Nanobody mutations against a dolichyl-phosphate beta-glucosyltransferase

The nanobody covers a patch made of a charged helix, a short, largely hydrophobic strand and the neighbouring loops and turns. That surface belongs to a dolichyl-phosphate beta-glucosyltransferase from Acidobacteriota, possibly one domain of the protein. Every structure and outcome here is a model's prediction, and none is a laboratory measurement.

Target sequence: MHSPRLSVVIPAFNEAGRLPQTLERIAAYLTAKAELLPAEVVVVNDGSTDATAAVASAWQPPPGLSLVLHSLPQNRGKGAAVRAGLALASGELVLITDADLATPIEELEKLLPYANAVACGSRAVDRRLIFKKQPFLRDRLGRAFNVALRLLGLTQLRDTQCGFKLLPGALARELSAELTFDGFIYDVELLTRAQRRGFAVVEVPVRWAHVEASRVKPLRDGLAMLADALRLRLKLWREGPKACRKGEKRG

Starting nanobody: QVQLVESGGGLAKPGGSLRLSCVATGTISSIHSMGWYRQAPGKDRELVAEILSSGRAMYADSVKGRFTISRDDAKNAVYLQMSDLKSEDTAVYYCNIWLVRRRGLTILFDEYWGQGTRVTVSS

Predicted starting complex, target first:
Amino acid sequence: MHSPRLSVVIPAFNEAGRLPQTLERIAAYLTAKAELLPAEVVVVNDGSTDATAAVASAWQPPPGLSLVLHSLPQNRGKGAAVRAGLALASGELVLITDADLATPIEELEKLLPYANAVACGSRAVDRRLIFKKQPFLRDRLGRAFNVALRLLGLTQLRDTQCGFKLLPGALARELSAELTFDGFIYDVELLTRAQRRGFAVVEVPVRWAHVEASRVKPLRDGLAMLADALRLRLKLWREGPKACRKGEKRG
Amino acid sequence: QVQLVESGGGLAKPGGSLRLSCVATGTISSIHSMGWYRQAPGKDRELVAEILSSGRAMYADSVKGRFTISRDDAKNAVYLQMSDLKSEDTAVYYCNIWLVRRRGLTILFDEYWGQGTRVTVSS
């Protein structure tokens, strides 16, 4: 069984209108990067109600790239789609990225020096990328949530929720068996479990090329995320300090 | 601590060239990236070019093919060779550096800025 150099995992829910352009941009970038080939694009259709699966299956990857398309029977959330994608990804490296490429694929260049760690794109480190985005209230709630995560001992990062993350393939596959949250807290669970395995987490400032309205309802979703953060903290506490294998990290 | 000193700005004619230099001094940890931004009057500061520790360069669309970024790691310096200058390139140009800071299993970056050097392109 061959191993790609890179797997690009794309969770998708009702992205039929954007996915074809996203796949072409990823293909254009990767075919110019021989060191990342062969690569696979793993599209996880999270139970879409539009033509997302059809447009994905119609894509003809150029030489050096392959497509893995997996459909969940119903919408279960971004965390569920990512978990499924990590399980299917066979690459030596795995990149998680959003179907809208709000972070341009070219930003992968900034993460590659940290490929032995979990490298997370971050919008919060260079906020100049968010030029005319969220209202004052949403920004404040996001900061308050990050403080809550820090108080719970779940992160030291400023932005845990950017959908652009690069990690070792072996780690990605192990995490796919451990991740339990389907909703927006999945990012925090992924990073926390990676660190418990001894992997470093790197917060890398990235440019955000698209400014799109969030589908998140600030107050309601914020409370749900806080509840999930508490559940995650308790889950990790019940599992004990070393529930996972010792990390394979060499430093 | 860390200081960035920019030089090389000034007046140029359309079609002309300038070379900007920026040298980082002080206690310099590992460098994640170095770059150049610009701010025209009445506009927001925008990325012009960025170069990673790997040597990989990234450019704004408006300057691709005309500007070249390079770095000299021995001097902790970054350069911007600007060619085929246009009036819309008139701006204050700022040097930027991101340094690595390690805290256990968390790796963060600190951003530093220069004071800016003015570039004016006019007949």

Residues are numbered sequentially along each chain, without an antibody numbering scheme. At the start, the binder's CDR2 faces target Glu109 and Lys110 on the helix, while its CDR3 pairs with the target strand running from Val201 to Pro205. Each mutant is compared with the parent sequence, meaning the best design so far.

Mutant 1. Binder Arg56 to His in CDR2, with Thr106 to Leu in CDR3, scores below the parent sequence, which is kept. Arg56 forms a salt bridge with target Glu109, and Thr106 hydrogen-bonds to target Gln156 and Gln195. The mutant has no reliable placement, so its contacts are unknown. Leucine lacks threonine's hydroxyl, a plausible cost, but either mutation could be responsible.

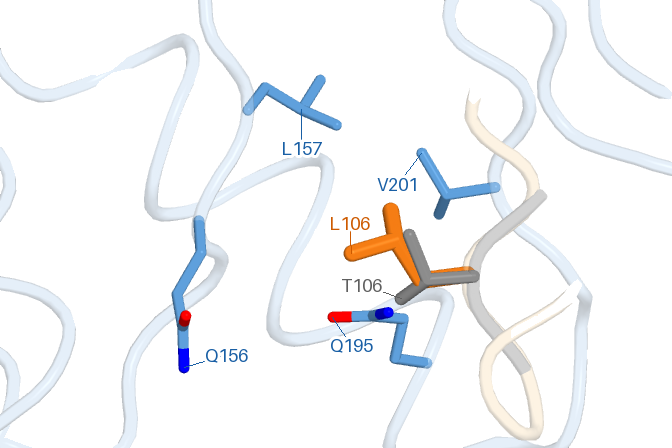
Binder Thr106 to Leu near target Gln156 and Gln195, with the old side chain gray, the new one orange and target residues blue. Only one of the repeated predictions is pictured each time, with dashes for its possible hydrogen bonds; only those that persist from model to model count as bonds in the text.

Mutant 2. With binder Leu52 to Val in CDR2 and Phe109 to Tyr in CDR3, the modelled interaction gets much weaker, and both are dropped. In the parent sequence, Leu52 rests on target Glu109 and Lys110, and Phe109 lies against target Tyr114 and Val202 through Pro205. The model cannot settle on a pose for the mutant. Valine may fall short of the helix, or tyrosine's hydroxyl may sit badly in greasy surroundings.

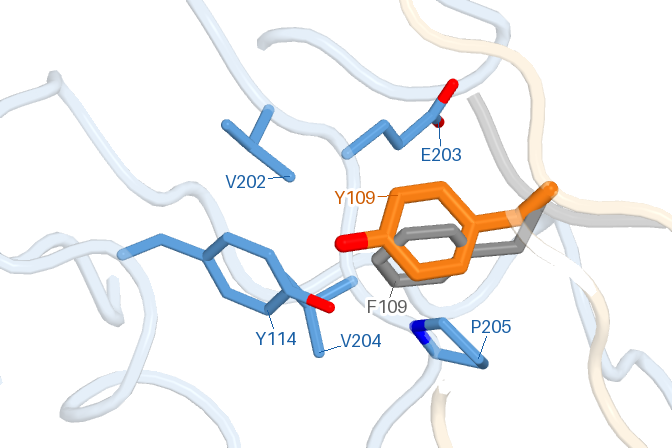
Binder Phe109 to Tyr, overlaid on the parent sequence's pose, beside target Tyr114 and Val202 through Pro205.

Mutant 3. Binder Met58 to Phe in CDR2, with Phe109 to Val, scores far above the parent sequence and replaces it. Phe58 packs against target Lys110 as methionine did, while Val109 keeps only target Pro205 of the old ring's partners. Binder Ile107 gains target Ala200, and binder Arg101 is no longer close to the like charge of target Arg158. The Arg56 salt bridge disappears, as does binder Trp98's contact with target Pro205. A smaller residue at 109 may let CDR3 settle better, but the contacts do not clearly explain so large a gain.

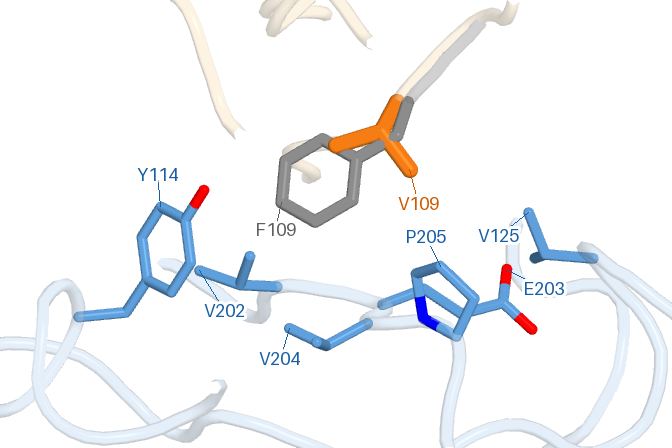
Binder Phe109 to Val among target Tyr114, Val125 and Val202 through Pro205.

Mutant 4. Binder Leu105 to Phe and Glu111 to Lys, both in CDR3, are together predicted to be very harmful, so the parent sequence stays. Phe105 keeps leucine's backbone hydrogen bonds to target Gln195 and Val201 but loses its packing on target Ala200. Glu111 had a salt bridge with target Arg128, whereas Lys111 only grazes target Val125. Binder Arg103 also comes near the like charge of target Arg150. Poorer fit and unfavourable charge may outweigh the restored Arg56 and Trp98 contacts.

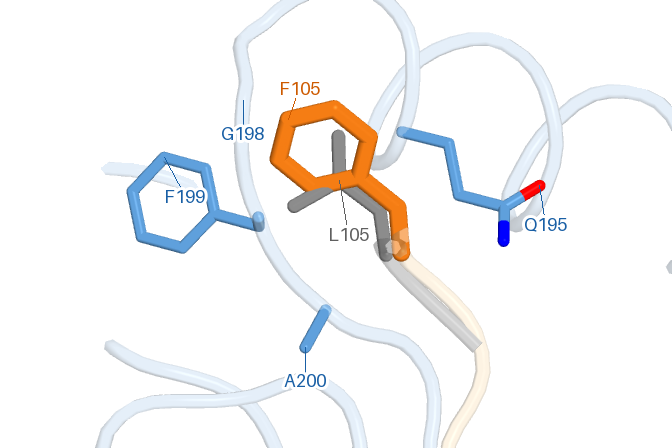
Binder Leu105 to Phe beside target Gln195, Gly198, Phe199 and Ala200.

Mutant 5. Binder Thr106 to Leu, with Val109 to Tyr, scores far below the parent sequence and is discarded. No dependable pose emerges. The pair removes the hydroxyl facing target Gln156 and Gln195 and puts a large ring where valine meets target Pro205. Both substitutions appear in earlier losing mutants, but neither is tested alone.

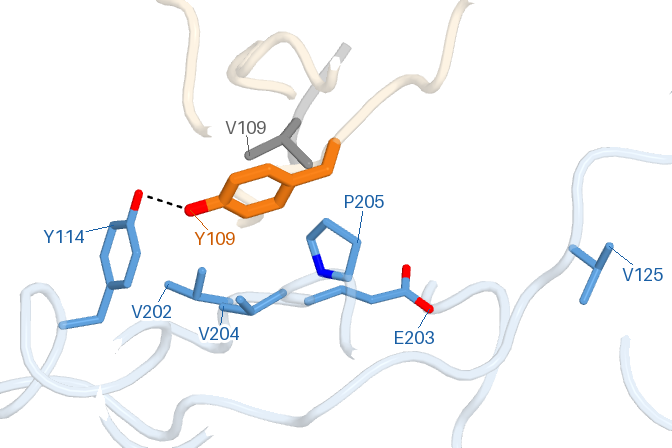
Binder Val109 to Tyr near target Tyr114, Val125 and Val202 through Pro205.

Mutant 6. Binder Arg56 to Pro, with Val109 to Leu, is predicted to be helpful, and this becomes the parent sequence. Pro56 keeps the packing on target Glu109 and removes a positive charge near target Lys33. Leu109 reaches target Val204 as well as Pro205. Elsewhere, binder His32 gains target Lys110, Phe58 gains target Glu106 and Trp98 regains target Pro205, although Ile107 loses its backbone hydrogen bond to target Glu203. Fuller packing and less repulsion may both contribute.

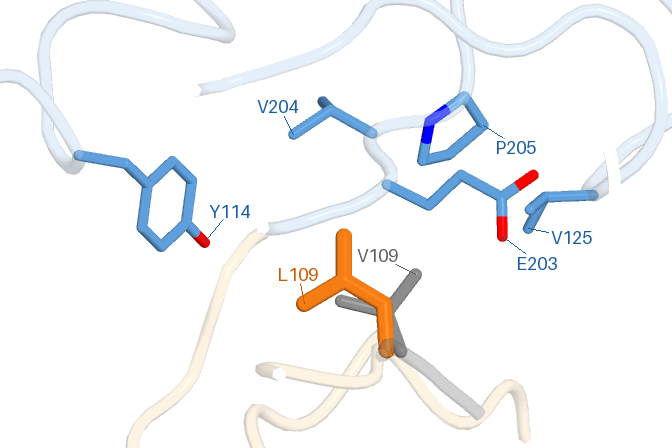
Binder Val109 to Leu beside target Val204 and Pro205, with Tyr114, Val125 and Glu203 also drawn.

Mutant 7. The modelled interaction gets weaker with binder Phe58 to Tyr and, in CDR3, Trp98 to Tyr, and neither is kept. Phe58 lies across target Glu106, Glu109 and Lys110, but Tyr58 merely brushes target Arg207. Tyr98 hydrogen-bonds to target Asp126 and retains target Pro205, while giving up tryptophan's packing on target Val125 and Asp126. The new bond apparently does not repay the lost packing.

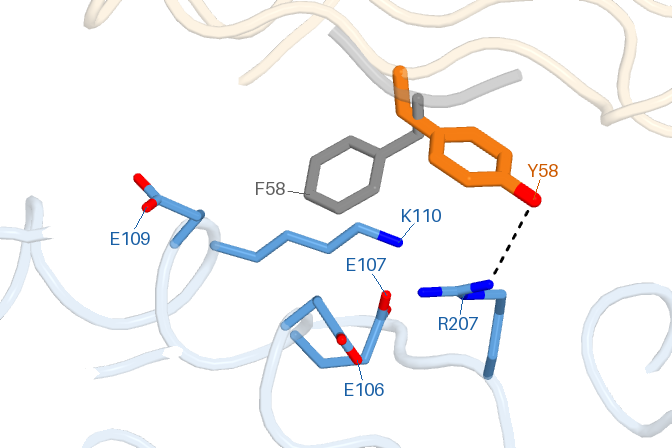
Binder Phe58 to Tyr near target Glu106, Glu109, Lys110 and Arg207.

Mutant 8. Binder Phe58 to Leu, with Leu109 to Tyr, scores far below the parent sequence, which stands. The placement is too uncertain to show new contacts. Leucine at 58 may cover the target helix less well than a flat ring, and tyrosine may crowd the site at target Val204 and Pro205. Tyr109 has now failed alongside different partners, which casts suspicion on it without isolating it.

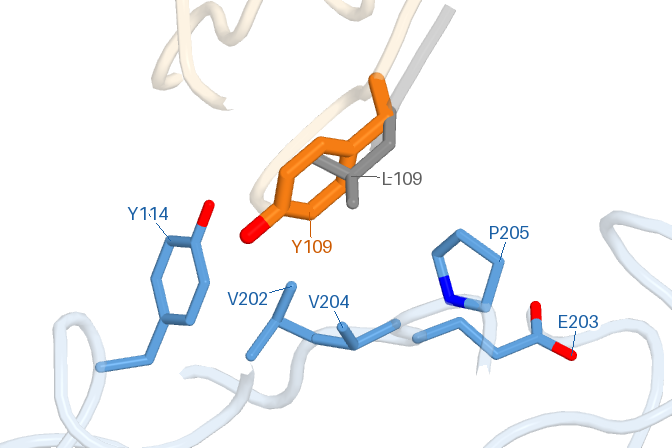
Binder Leu109 to Tyr, superposed on the parent sequence's pose, near target Tyr114 and Val202 through Pro205.

Mutant 9. With binder Leu108 to Phe and Glu111 to Ile, both in CDR3, the modelled interaction gets stronger, and both are carried forward. Position 108 has no consistent target contact before or after. Ile111 packs on target Leu129, giving up glutamate's salt bridge with target Arg128 but also its closeness to the like charge of target Asp126. Binder Tyr37 and Trp113 lose their packing on target Arg128, and Thr106 loses its bond to target Gln156. A nonpolar contact seems to suit this spot better than either charge tried, though Phe108 could help indirectly.

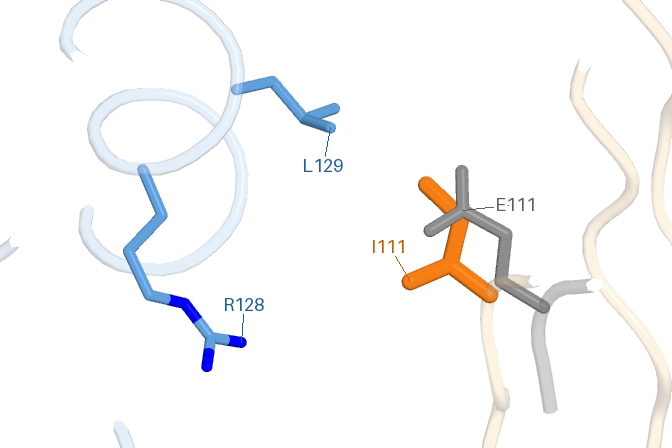
Binder Glu111 to Ile beside target Arg128 and Leu129.

Mutant 10. Binder Phe58 to Ser, with Leu105 to Gln, is predicted to be very harmful, and the parent sequence is retained. The model finds no convincing pose. Serine probably cannot span the target helix as the ring does, and glutamine brings a polar group to where leucine packs on target Gln195, Gly198 and Ala200.

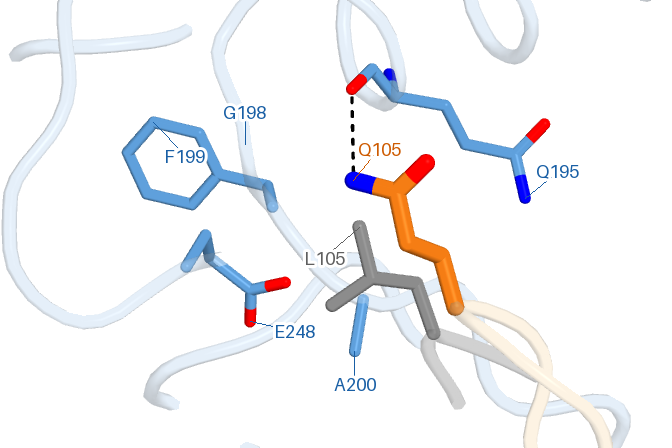
Binder Leu105 to Gln near target Gln195, Gly198, Phe199 and Ala200.

Mutant 11. Binder Leu52 to Ile and Ser54 to Arg, both in CDR2, score far below the parent sequence and are set aside. Leu52 packs on target Glu109 and Lys110, while Ser54 only skims target Glu109 and Pro113. Without a trustworthy mutant pose, the cause is a guess: isoleucine branches near the backbone, like the valine tried earlier, and arginine may be too bulky here.

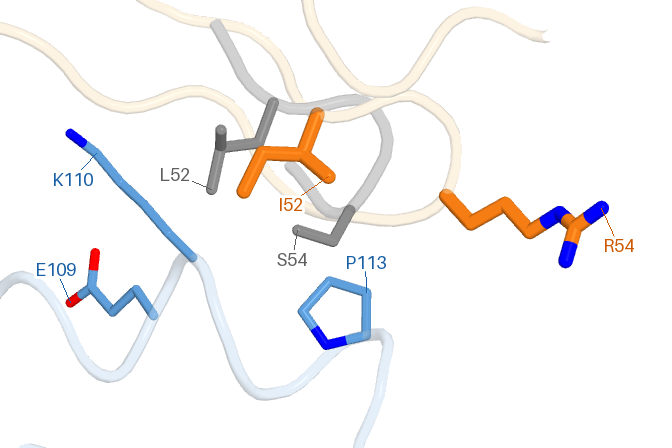
Binder Leu52 to Ile and Ser54 to Arg facing target Glu109, Lys110 and Pro113.

Mutant 12. The modelled interaction gets much weaker with binder Phe58 to Glu and Ile107 to Arg, leaving the parent sequence in place. Ile107 packs on target Ala200 and Val202 and pairs its backbone with target Val201. The mutant's position is unresolved, but arginine would put a charge on that nonpolar patch, and Glu58 could be repelled by target Glu106 and Glu109.

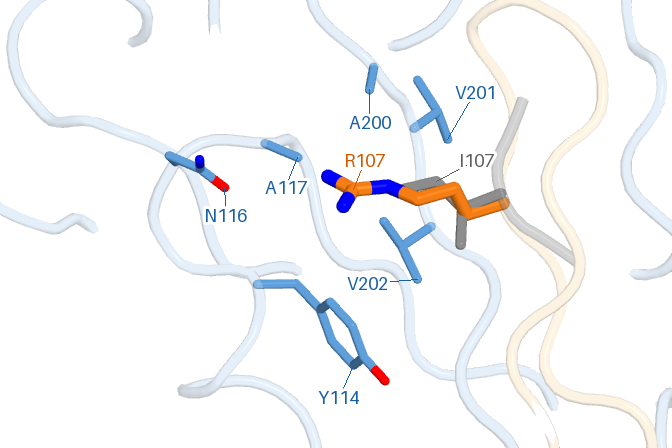
Binder Ile107 to Arg near target Tyr114, Ala200, Val201 and Val202.

Mutant 13. Binder Ser54 to Asp, with Ile107 to Ser, scores far below the parent sequence and is not adopted. Again no pose is well supported. Aspartate would place a negative charge near target Glu109, and serine, like arginine, probably cannot replace isoleucine's hydrophobic packing on target Ala200 and Val202.

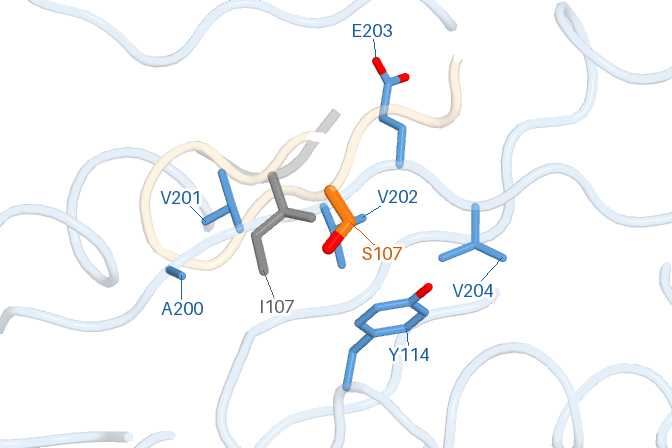
Binder Ile107 to Ser, laid over the parent sequence's pose, near target Tyr114 and Ala200 through Val204.

Mutant 14. Binder Phe58 to His and Tyr59 to Ser, both in CDR2, are predicted to be very harmful as a pair, so the parent sequence is unchanged. The mutant docks with little certainty. Histidine is smaller and more polar than the ring that lies on the target helix. Tyr59 has no persistent target contact, so any effect of losing it may come through the binder's own structure.

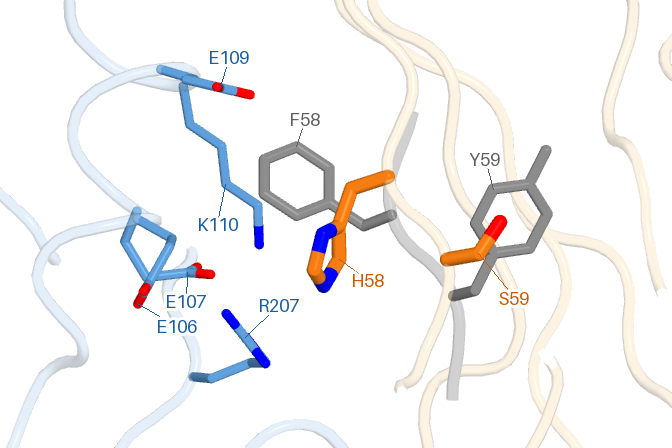
Binder Phe58 to His and Tyr59 to Ser, with target Glu106, Glu109, Lys110 and Arg207.

The best design overall is mutant 9, which scores far above the start and has a confidently predicted interface. It carries Arg56 to Pro, Met58 to Phe, Leu108 to Phe, Phe109 to Leu and Glu111 to Ile.

Final nanobody: QVQLVESGGGLAKPGGSLRLSCVATGTISSIHSMGWYRQAPGKDRELVAEILSSGPAFYADSVKGRFTISRDDAKNAVYLQMSDLKSEDTAVYYCNIWLVRRRGLTIFLDIYWGQGTRVTVSS

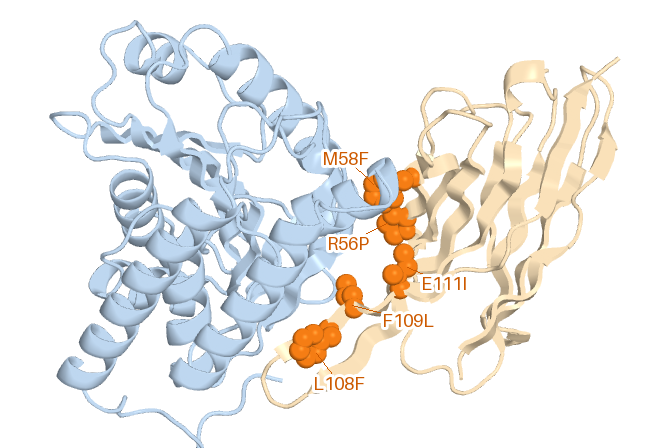
The final complex, with the target pale blue, the binder pale orange and side chains that differ from the start as orange spheres.

For this target, the predictions favor mostly nonpolar packing with a few polar anchors, although paired mutations leave each residue's share uncertain. On the target helix, they favor binder Phe58, Leu52 and Pro56 lying against the charged side chains. Binder Glu50's salt bridge to target Lys110 and His32's hydrogen bond to target Tyr114 persist but are never varied.

Along the target strand, they favor aliphatic side chains at binder 105, 107 and 109, with the backbones of Leu105 and Ile107 bonded to target Val201 and Thr106 bonded to target Gln195. Binder Trp98 covers target Val125 and Pro205, while Ile111 joins Tyr37 and Trp113 on target Leu129.

The predictions argue against tyrosine at binder 98 or 109, polar residues at 105 or 107, and lysine at 111. Mutants that replace Phe58 or Thr106, put valine or isoleucine at 52, add a charge at 54 or put phenylalanine at 105 also all score below their parent sequence.